# Side-chain choices in an antibody Fv against a DUF7660 protein

The target is a DUF7660 domain-containing protein from the Terrabacteria group.

Target sequence: MLRGRDQVLDALDELLAELRAYAAWENSTLETFLDAFAALLGSIENAYVNSGRPVPDDAWAVVADAVRGARFYE

Starting Fv, with VH and VL each numbered sequentially: VH: EVQLVQSGAEVKKPGASVKVSCKASGYISPKSLMHWVRQAPGQGLEWIGGIIPAYGDTYYRRKFQGRVTMTADTSTSTVYMELSSLRSEDTAVYYCARLPPLIPGGPDGVDYWGQGTLVTVSS VL: DVQVTQSPSSLSASVGDRVTITCRSSQSLEIWLGYNGLSWYLHKPGKAPQLLIYDASNRASGVPDRFSGSGSGTDFTLTISSLQPEDFATYYCLQRSSPEATFGQGTKVEIK

Structure prediction before any mutation:
Amino acid sequence: MLRGRDQVLDALDELLAELRAYAAWENSTLETFLDAFAALLGSIENAYVNSGRPVPDDAWAVVADAVRGARFYE
Amino acid sequence: EVQLVQSGAEVKKPGASVKVSCKASGYISPKSLMHWVRQAPGQGLEWIGGIIPAYGDTYYRRKFQGRVTMTADTSTSTVYMELSSLRSEDTAVYYCARLPPLIPGGPDGVDYWGQGTLVTVSS
Amino acid sequence: DVQVTQSPSSLSASVGDRVTITCRSSQSLEIWLGYNGLSWYLHKPGKAPQLLIYDASNRASGVPDRFSGSGSGTDFTLTISSLQPEDFATYYCLQRSSPEATFGQGTKVEIK
């Protein structure tokens, strides 16, 4: 069993619930979301530093954060 | 060094349309949201909408829905805002802007504003 | 629709005074990892708006240290620690909890 995977699944469930509720995202198409996700994931260490948070040791946590951030990353 | 340069002032009659252009000199990512904001005389700043040039995705304030169309030409780094069925209360200075992103992914807090375009609607 | 209420609508103050302007959102503006979709602008007639604060508390490039922003979620404050003559202007908060954005109604700061 992959430890920490549920963090990403939880993030995806949250985003699906938002889409079903017609939440407004900046990156609301498949292409814009995937592009933002890749860009954010590639630089996400800066976001932790800028928010005063430690970089997680757990890659699943980092991916979950990137999934949530991809909604609005420009 | 980035500048946003807008088209010149316009005088229009009620019921007409106006199309304002905004050209970036220097680099702005076509994936950045480009915004339009106006200020009527004696009024506050009012957000009109925005466009992501690379994808053509548009977002309009509900008040303007049906009267505003935003378009982009990425080959010339230019965005456009067209406002139709003009009324006297549409008299304002119109700005294009690249506002701070929700999640900053790059350098410090710098935004860019066009010089403004005065649109006068009078009979 | 996100409602944004700015307070006060106007104020008069003397050079050197501490000025506080508030902005309240009907919904949380916390977007991700403590980032808030809230900016502060200074606007003078005949000029484009000038960014003062982004992400609730980060000073924009070239903005003097007397300007500071605070708050998170729904309640935000712009503070001018010692008002200067050039600070006579109208101040706006701008919310962006989604691709849409809303300016507050503005606060006109007049120097006595």

All structures and binding effects described here are computed predictions, not measurements.

## Trial 1

Leucine goes in place of VL Ile31, which packs against target Phe72, and tryptophan in place of VL Tyr35, which grazes target Ala47, Asn50 and Ser51. In silico, the pair should leave affinity about the same, so the starting design remains the parent sequence. VL Leu31 only brushes target Arg71, VL Trp35 rests on Ser51, and VL Arg96 loses its salt bridge to Glu26. Gains and losses may cancel.

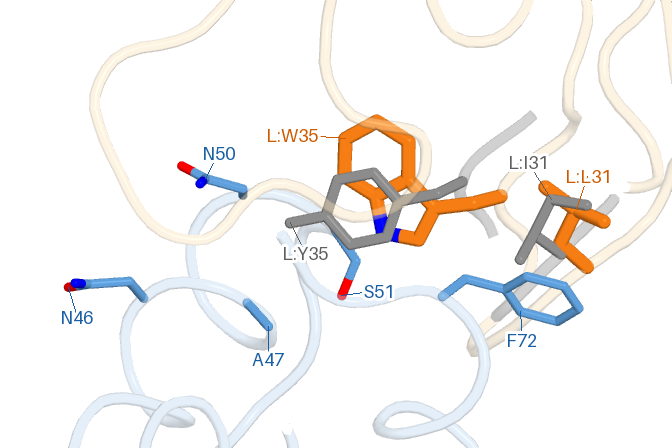
VL Leu31 and Trp35 near target Ser51 and Phe72, with old side chains gray, new ones orange and target residues blue. Each close-up shows one of several predicted models, with close polar atoms joined by dashes; some don't hold up in repeat predictions, and the text doesn't count them.

## Trial 2

Aspartate goes in place of VH Leu102, which contacts target Phe72, and serine in place of VL Arg96, which forms salt bridges with target Glu26 and Glu74. The predicted effect on affinity is detrimental. No reliable pose emerges, but removing a positive charge and adding a negative one probably suits this acidic patch poorly.

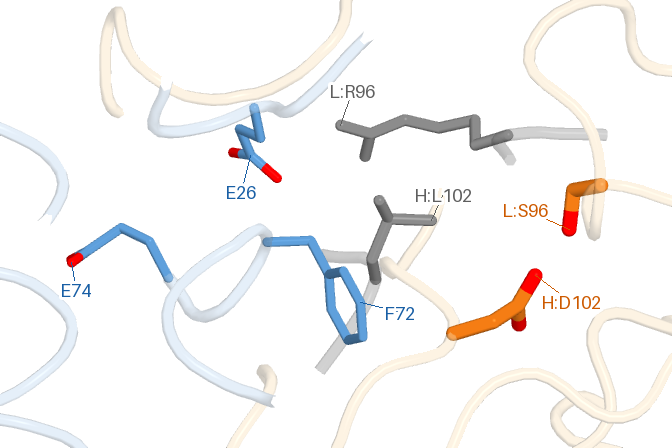
VH Asp102 and VL Ser96 with target Glu26, Phe72 and Glu74.

## Trial 3

VH Ile103 lies against target Gly69, Phe72 and Tyr73, and VL Leu33 against target Tyr48, Arg53 and Asp65. With asparagine in place of the isoleucine and arginine in place of the leucine, the prediction for binding is unfavorable. The complex cannot be modelled confidently, though both mutations plausibly sacrifice hydrophobic packing.

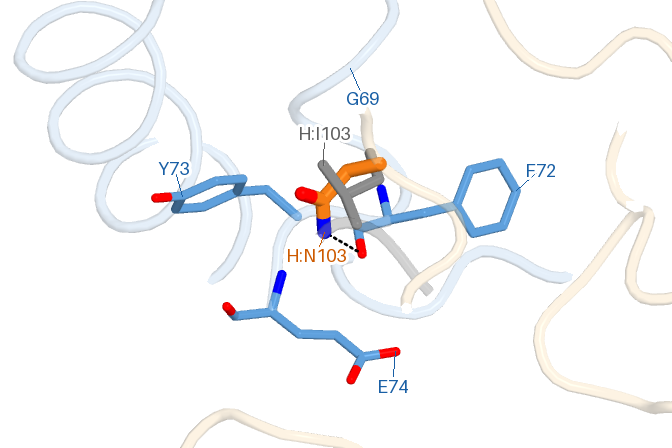
VH Asn103 with target Gly69, Phe72 and Tyr73.

## Trial 4

Phenylalanine goes in place of VH Tyr55, which packs against target Glu31 and Thr32 and hydrogen-bonds to Asp35. Leucine goes in place of VL Gly34, which skims target Arg53. In silico, these mutations should lower affinity. Without a dependable structure, loss of the hydroxyl cannot be distinguished from crowding at the former glycine.

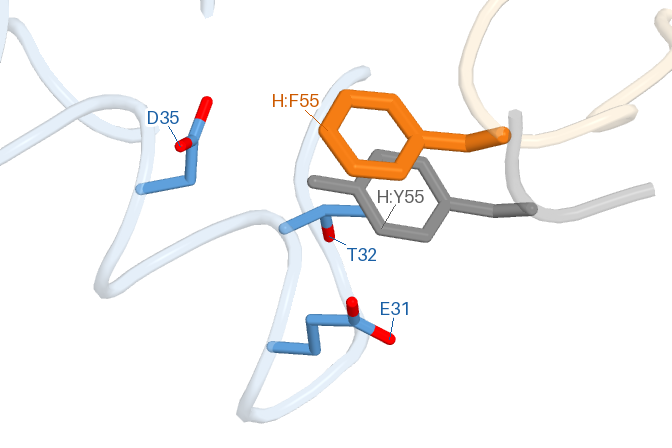
VH Phe55 with target Glu31, Thr32 and Asp35.

## Trial 5

This trial puts phenylalanine in place of VH Ile103, against target Gly69, Phe72 and Tyr73, and threonine in place of VL Tyr35, loosely beside target Ala47, Asn50 and Ser51. The expected effect on affinity is detrimental. The pose is uncertain. A rigid ring may fit poorly where isoleucine sits, although the threonine could also be responsible.

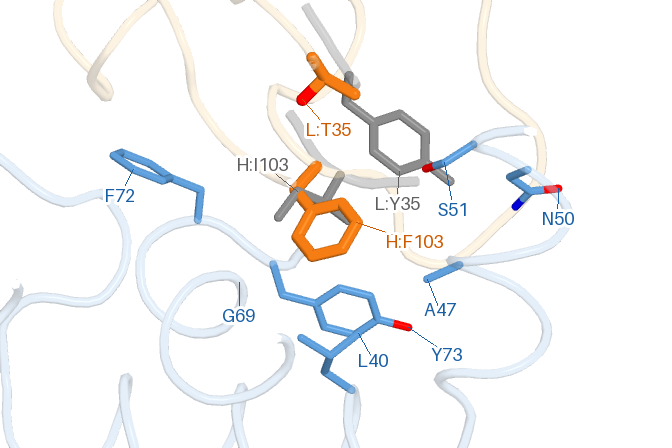
VH Phe103 and VL Thr35 with target Ala47, Asn50, Phe72 and Tyr73.

## Trial 6

Lysine goes in place of VH Pro101, which rests on target Glu74, and tyrosine in place of VL Leu33, which meets target Tyr48, Arg53 and Asp65. The computed effect on binding is unfavorable. Lysine might seem a natural partner for the glutamate, but there is no trustworthy pose to explain the result.

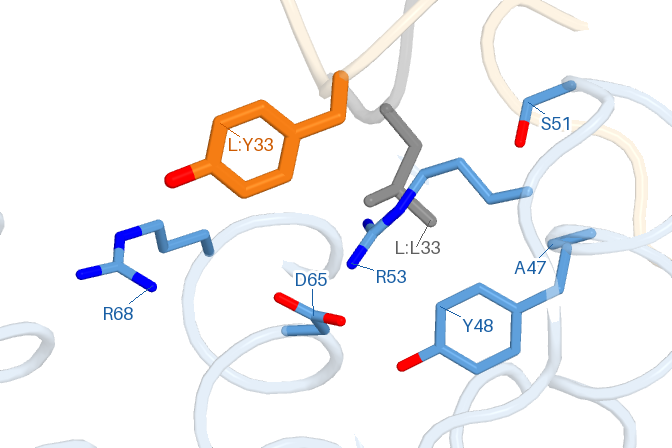
VL Tyr33 with target Tyr48, Arg53 and Asp65.

## Trial 7

Alanine goes in place of VH Tyr55, the partner of target Glu31, Thr32 and Asp35, and threonine in place of VL Pro99, which lies on target Ala24, Trp25 and Glu26. In silico, affinity should hardly change, and neither mutation is kept.

VH Ala55 merely grazes target Thr29, while VL Thr99 retains Ala24 and Glu26. VH Asp57 gains a hydrogen bond to target Ser28, and VH Ile103 and Gly105 bond backbone to backbone with Glu74. These gains may offset the losses, which include the VH Tyr59 bond to target Glu26 and the VL Arg96 bridge to Glu74. The tyrosine at VH 55 appears dispensable, casting suspicion on VL Leu34 in trial 4.

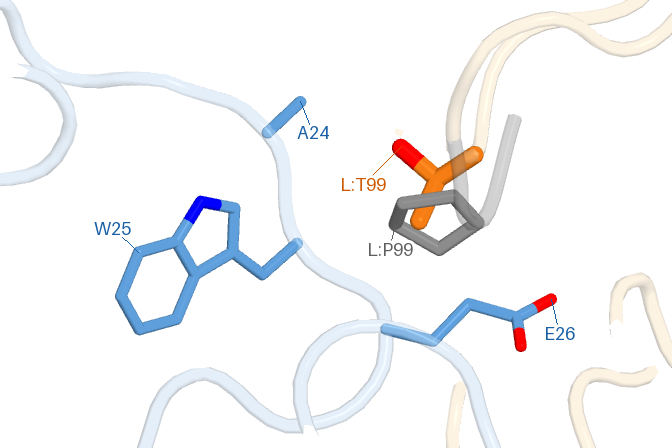
VL Thr99 with target Ala24, Trp25 and Glu26.

## Trial 8

Lysine in place of VH Pro101, beside target Glu74, now accompanies phenylalanine in place of VL Trp32. The tryptophan nestles among target Leu40, Ile44, Ala47, Asp65, Arg68 and Gly69 and hydrogen-bonds to the Asp65 backbone. The predicted effect on affinity is detrimental. No pose is secure, but phenylalanine is smaller and lacks the indole NH, so it may satisfy this site less fully.

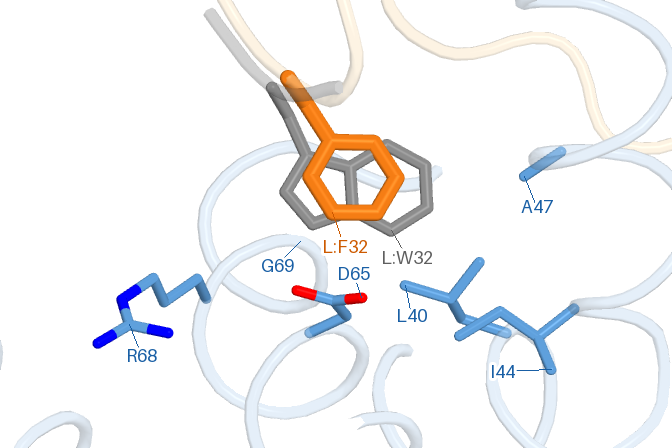
VL Phe32 with target Leu40, Ile44, Asp65 and Arg68.

## Trial 9

Isoleucine goes in place of VH Leu102, which packs against target Phe72, and arginine in place of VL Ser97, which just reaches that residue. The computed effect on binding is essentially null, and the parent sequence stays. VH Ile102 preserves the packing and VL Arg97 remains peripheral, suggesting that a similar aliphatic side chain is tolerated at VH 102.

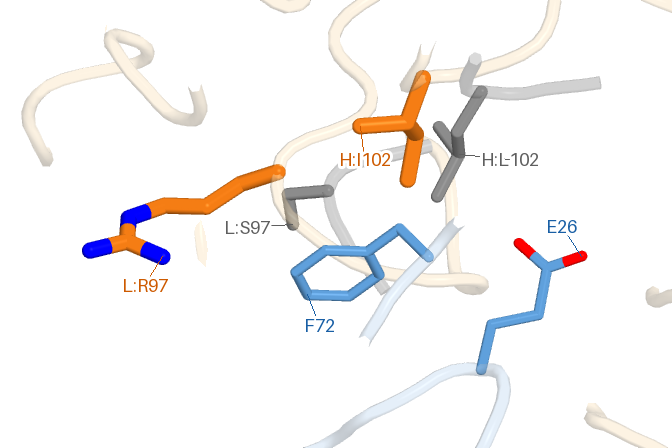
VH Ile102 and VL Arg97 with target Glu26 and Phe72.

## Trial 10

Lysine goes in place of VL Trp32, seated between the target helices bearing Ile44 and Gly69, and asparagine in place of VL Arg96, the partner of target Glu26 and Glu74. In silico, this should lower affinity. The geometry is unresolved, but lysine cannot reproduce a broad aromatic face and asparagine cannot form salt bridges, so either may contribute.

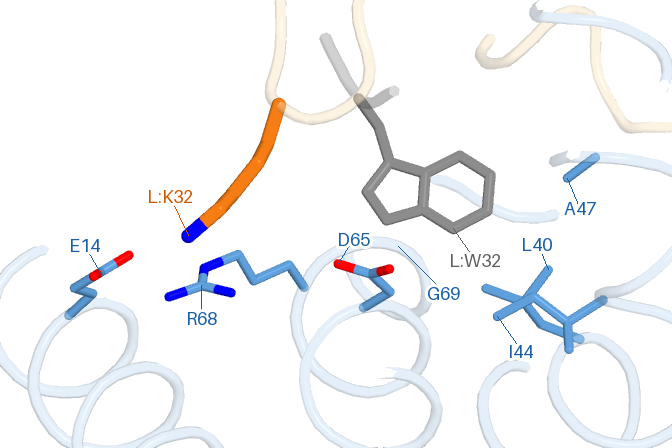
VL Lys32, laid onto the earlier design's pose, with target Leu40, Ile44 and Asp65.

## Trial 11

Arginine goes in place of both VH Ser32, which grazes target Glu74, and VH Leu33, which grazes target Glu26 and Glu74. The predicted effect on affinity is strongly beneficial, and this variant becomes the parent sequence.

VH Arg32 packs against target Glu74, while VH Arg33 forms a salt bridge with Glu26 and hydrogen-bonds to its backbone. The VH Leu102 backbone gains a bond to target Glu74, VL Ser98 gains one to Glu26, and VH Tyr59 trades its Glu26 bond for packing against Ala24. Long, positive side chains probably complement acids that the old residues scarcely reach, although neither arginine is tested alone.

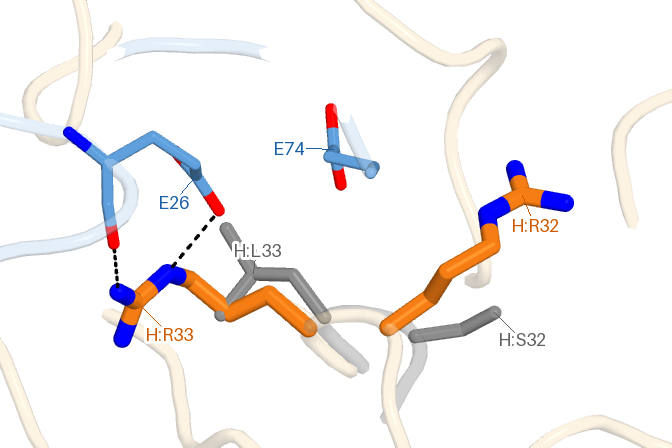
VH Arg32 and Arg33 with target Glu26 and Glu74.

## Trial 12

Lysine goes in place of VH Ile103, which contacts target Gly69, Phe72 and Tyr73, and aspartate in place of VL Ile31, also against Phe72. The prediction for binding is strongly unfavorable. No credible pose results, but bringing charges onto this largely nonpolar surface probably carries a heavy desolvation cost.

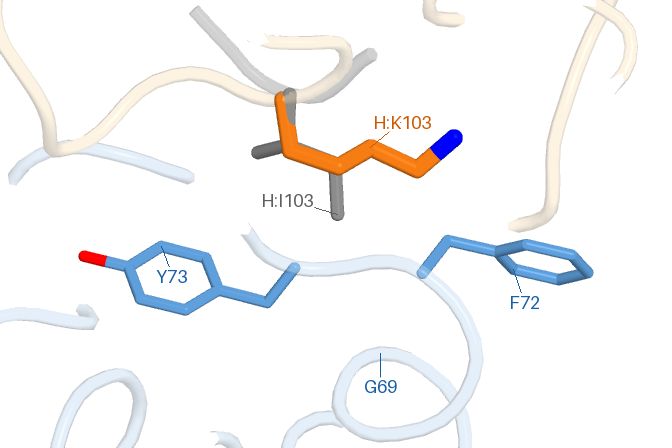
VH Lys103 with target Gly69, Phe72 and Tyr73.

## Trial 13

Arginine goes in place of VH Pro101, which rests on target Glu74, and leucine in place of VH Gly105, which brushes target Asn50. In silico, the pair should raise affinity, and both mutations join the parent sequence.

VH Arg101 hydrogen-bonds to the target Glu74 backbone, and VH Leu105 packs against target Leu40, Ser43, Ala47 and Tyr73. Target Asn50 gains bonds to VL Tyr35 and the backbones of VH Pro104 and Leu105. VL Tyr35 exchanges its bond to target Ala47 for packing, VH Leu102 loses its Phe72 packing, and VL Leu33 loses a backbone bond to Arg53. Covering more hydrophobic surface plausibly helps, but the leucine's share cannot be separated from the arginine's.

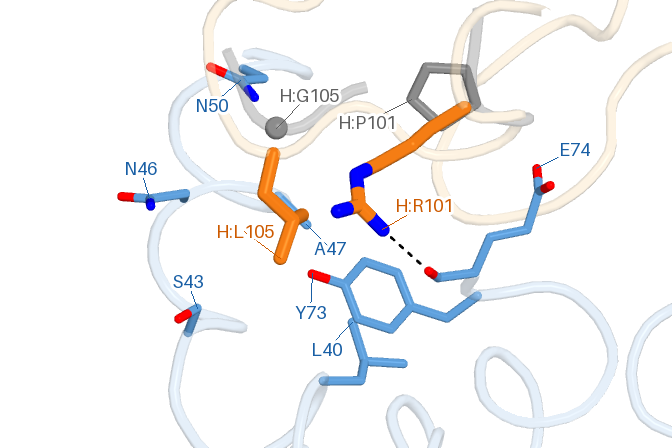
VH Arg101 and Leu105 with target Leu40, Ala47, Asn50, Tyr73 and Glu74.

## Trial 14

Proline goes in place of VH Leu102, whose backbone bonds to target Glu74, and phenylalanine in place of VH Leu105, which covers target Leu40, Ser43, Ala47 and Tyr73. The expected effect on affinity is severely detrimental.

VH Pro102 lies against target Glu26 and Glu74, and VH Phe105 against Leu40, Asn46, Ala47 and Tyr73. However, the backbone bond to Glu74 and the bonds to Asn50 disappear. Proline lacks an amide hydrogen and the ring is bulky, so either may unsettle the loop.

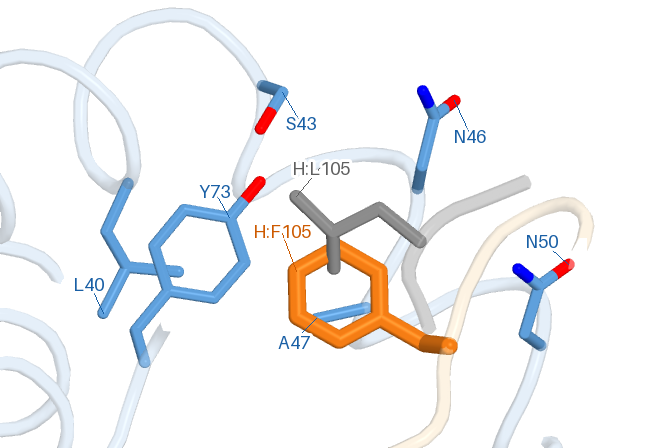
VH Phe105 with target Leu40, Asn46, Ala47 and Tyr73.

## Trial 15

Asparagine goes in place of VH Arg33, which bridges to target Glu26, and valine in place of VL Ser98, which bonds to Glu26 and touches Phe72. The computed effect on binding is strongly unfavorable.

VH Asn33 hydrogen-bonds to target Glu26 and, through its backbone, Glu74. VL Val98 packs against target Trp25, Glu26 and Phe72. Although VL Arg96 regains its Glu26 bridge, this apparently cannot replace the lost charge and hydroxyl.

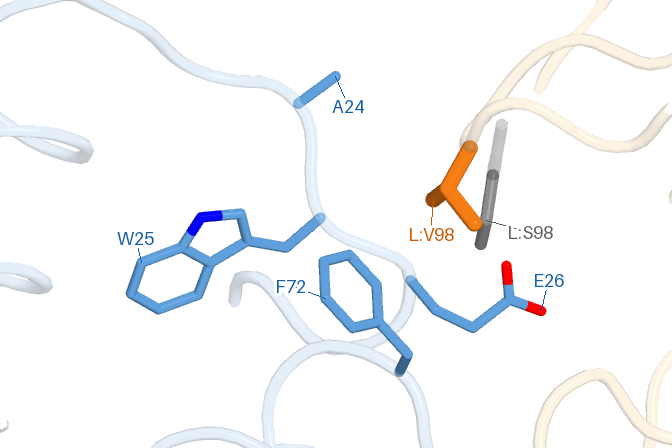
VL Val98 with target Trp25, Glu26 and Phe72.

## Trial 16

Leucine goes in place of VL Tyr35, which contacts target Ala47 and bonds to Asn50, and arginine in place of VL Ser97, at the edge of target Phe72. In silico, this should lower affinity. VL Leu35 only skims target Ser51, VL Arg97 finds no lasting partner, and VH Leu105 loses Leu40. Since trial 9 tolerates the same arginine, losing the tyrosine is the likelier cause.

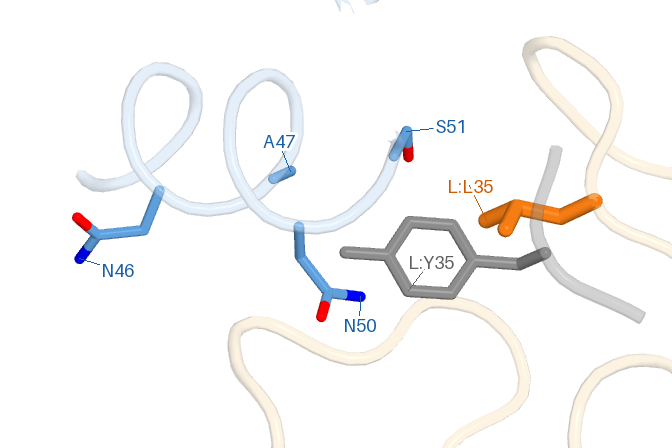
VL Leu35 with target Ala47, Asn50 and Ser51.

## Trial 17

Glutamine goes in place of both VL Trp32, lodged between the target helices, and VL Gly34, which grazes target Arg53. The predicted effect on affinity is strongly detrimental. VL Gln32 keeps target Arg68 and Gly69 and bonds to Arg71, but loses Leu40, Ile44, Ala47 and Asp65. VL Gln34 meets target Ser51 and Arg53. These new contacts seem a poor exchange for the indole's packing.

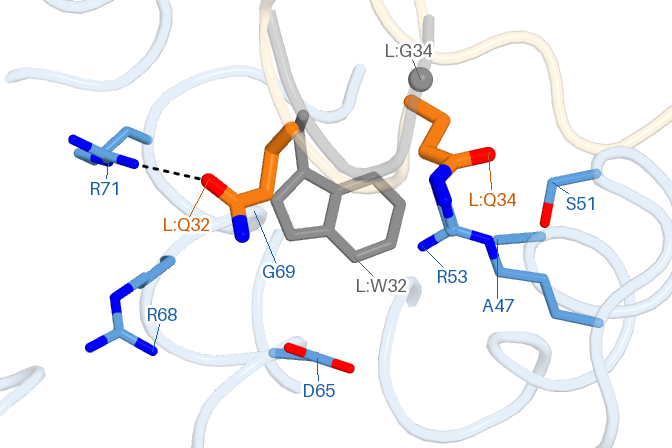
VL Gln32 and Gln34 with target Ser51, Arg53, Arg68 and Arg71.

## Trial 18

Tyrosine goes in place of VH Arg33, the salt-bridge partner of target Glu26, and histidine in place of VH Leu105, against target Leu40, Ser43, Ala47 and Tyr73. The prediction for binding is strongly unfavorable.

VH Tyr33 only packs against target Glu26. VH His105 bonds to target Tyr73 and the Glu74 backbone but leaves the Leu40 helix, and the Asn50 bonds vanish. Lost charge pairing and lost packing may both contribute.

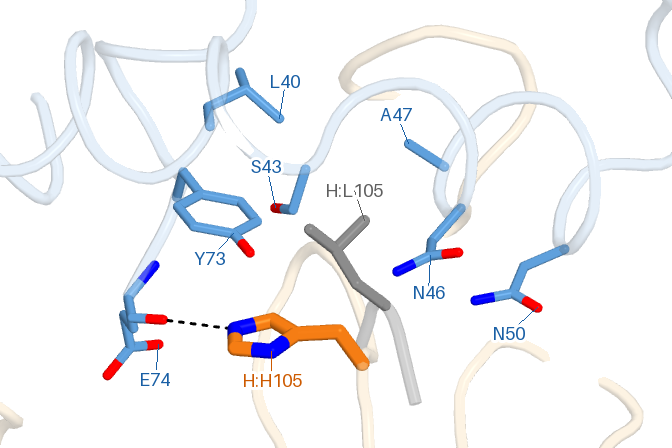
VH His105 with target Leu40, Asn50, Tyr73 and Glu74.

## What this target wants from a binder

The best design is that of trial 13, carrying VH Arg32, Arg33, Arg101 and Leu105. It is predicted to bind far better than the start, with moderate confidence in the modelled interface.

Final sequence: VH: EVQLVQSGAEVKKPGASVKVSCKASGYISPKRRMHWVRQAPGQGLEWIGGIIPAYGDTYYRRKFQGRVTMTADTSTSTVYMELSSLRSEDTAVYYCARLPRLIPLGPDGVDYWGQGTLVTVSS VL: DVQVTQSPSSLSASVGDRVTITCRSSQSLEIWLGYNGLSWYLHKPGKAPQLLIYDASNRASGVPDRFSGSGSGTDFTLTISSLQPEDFATYYCLQRSSPEATFGQGTKVEIK

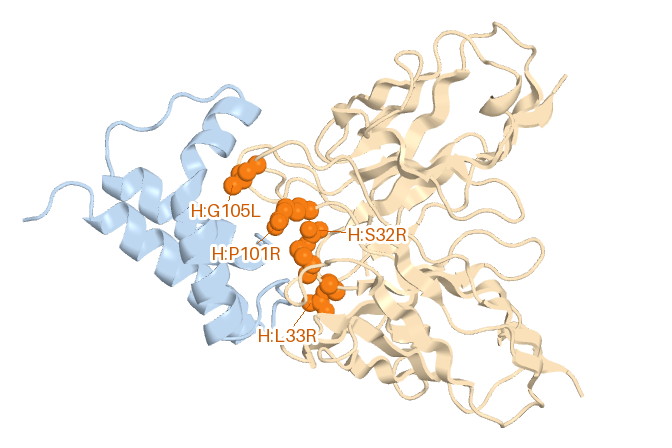
The final complex, with the target pale blue, the binder pale orange and side chains that differ from the start as orange spheres.

The predictions favor positive charge and hydrogen-bond donors around target Glu26 and Glu74, supplied by arginines at VH 32, 33 and 101 and VL 96, together with VL Ser98. Against the target helices and Phe72 and Tyr73, they favor tryptophan at VL 32 and aliphatic residues at VH 103 and 105 and VL 31 and 33. Target Asn50 is best served by VL Tyr35 and the backbone of VH 104 and 105. VH 55 and VL 97 and 99 appear more permissive.

Because every mutation is tested in a pair, individual preferences remain inferences. Taken together, the predictions argue against removing positive charge near the glutamates, replacing VL Trp32, putting polar or aromatic side chains at the aliphatic positions, and introducing proline at VH 102.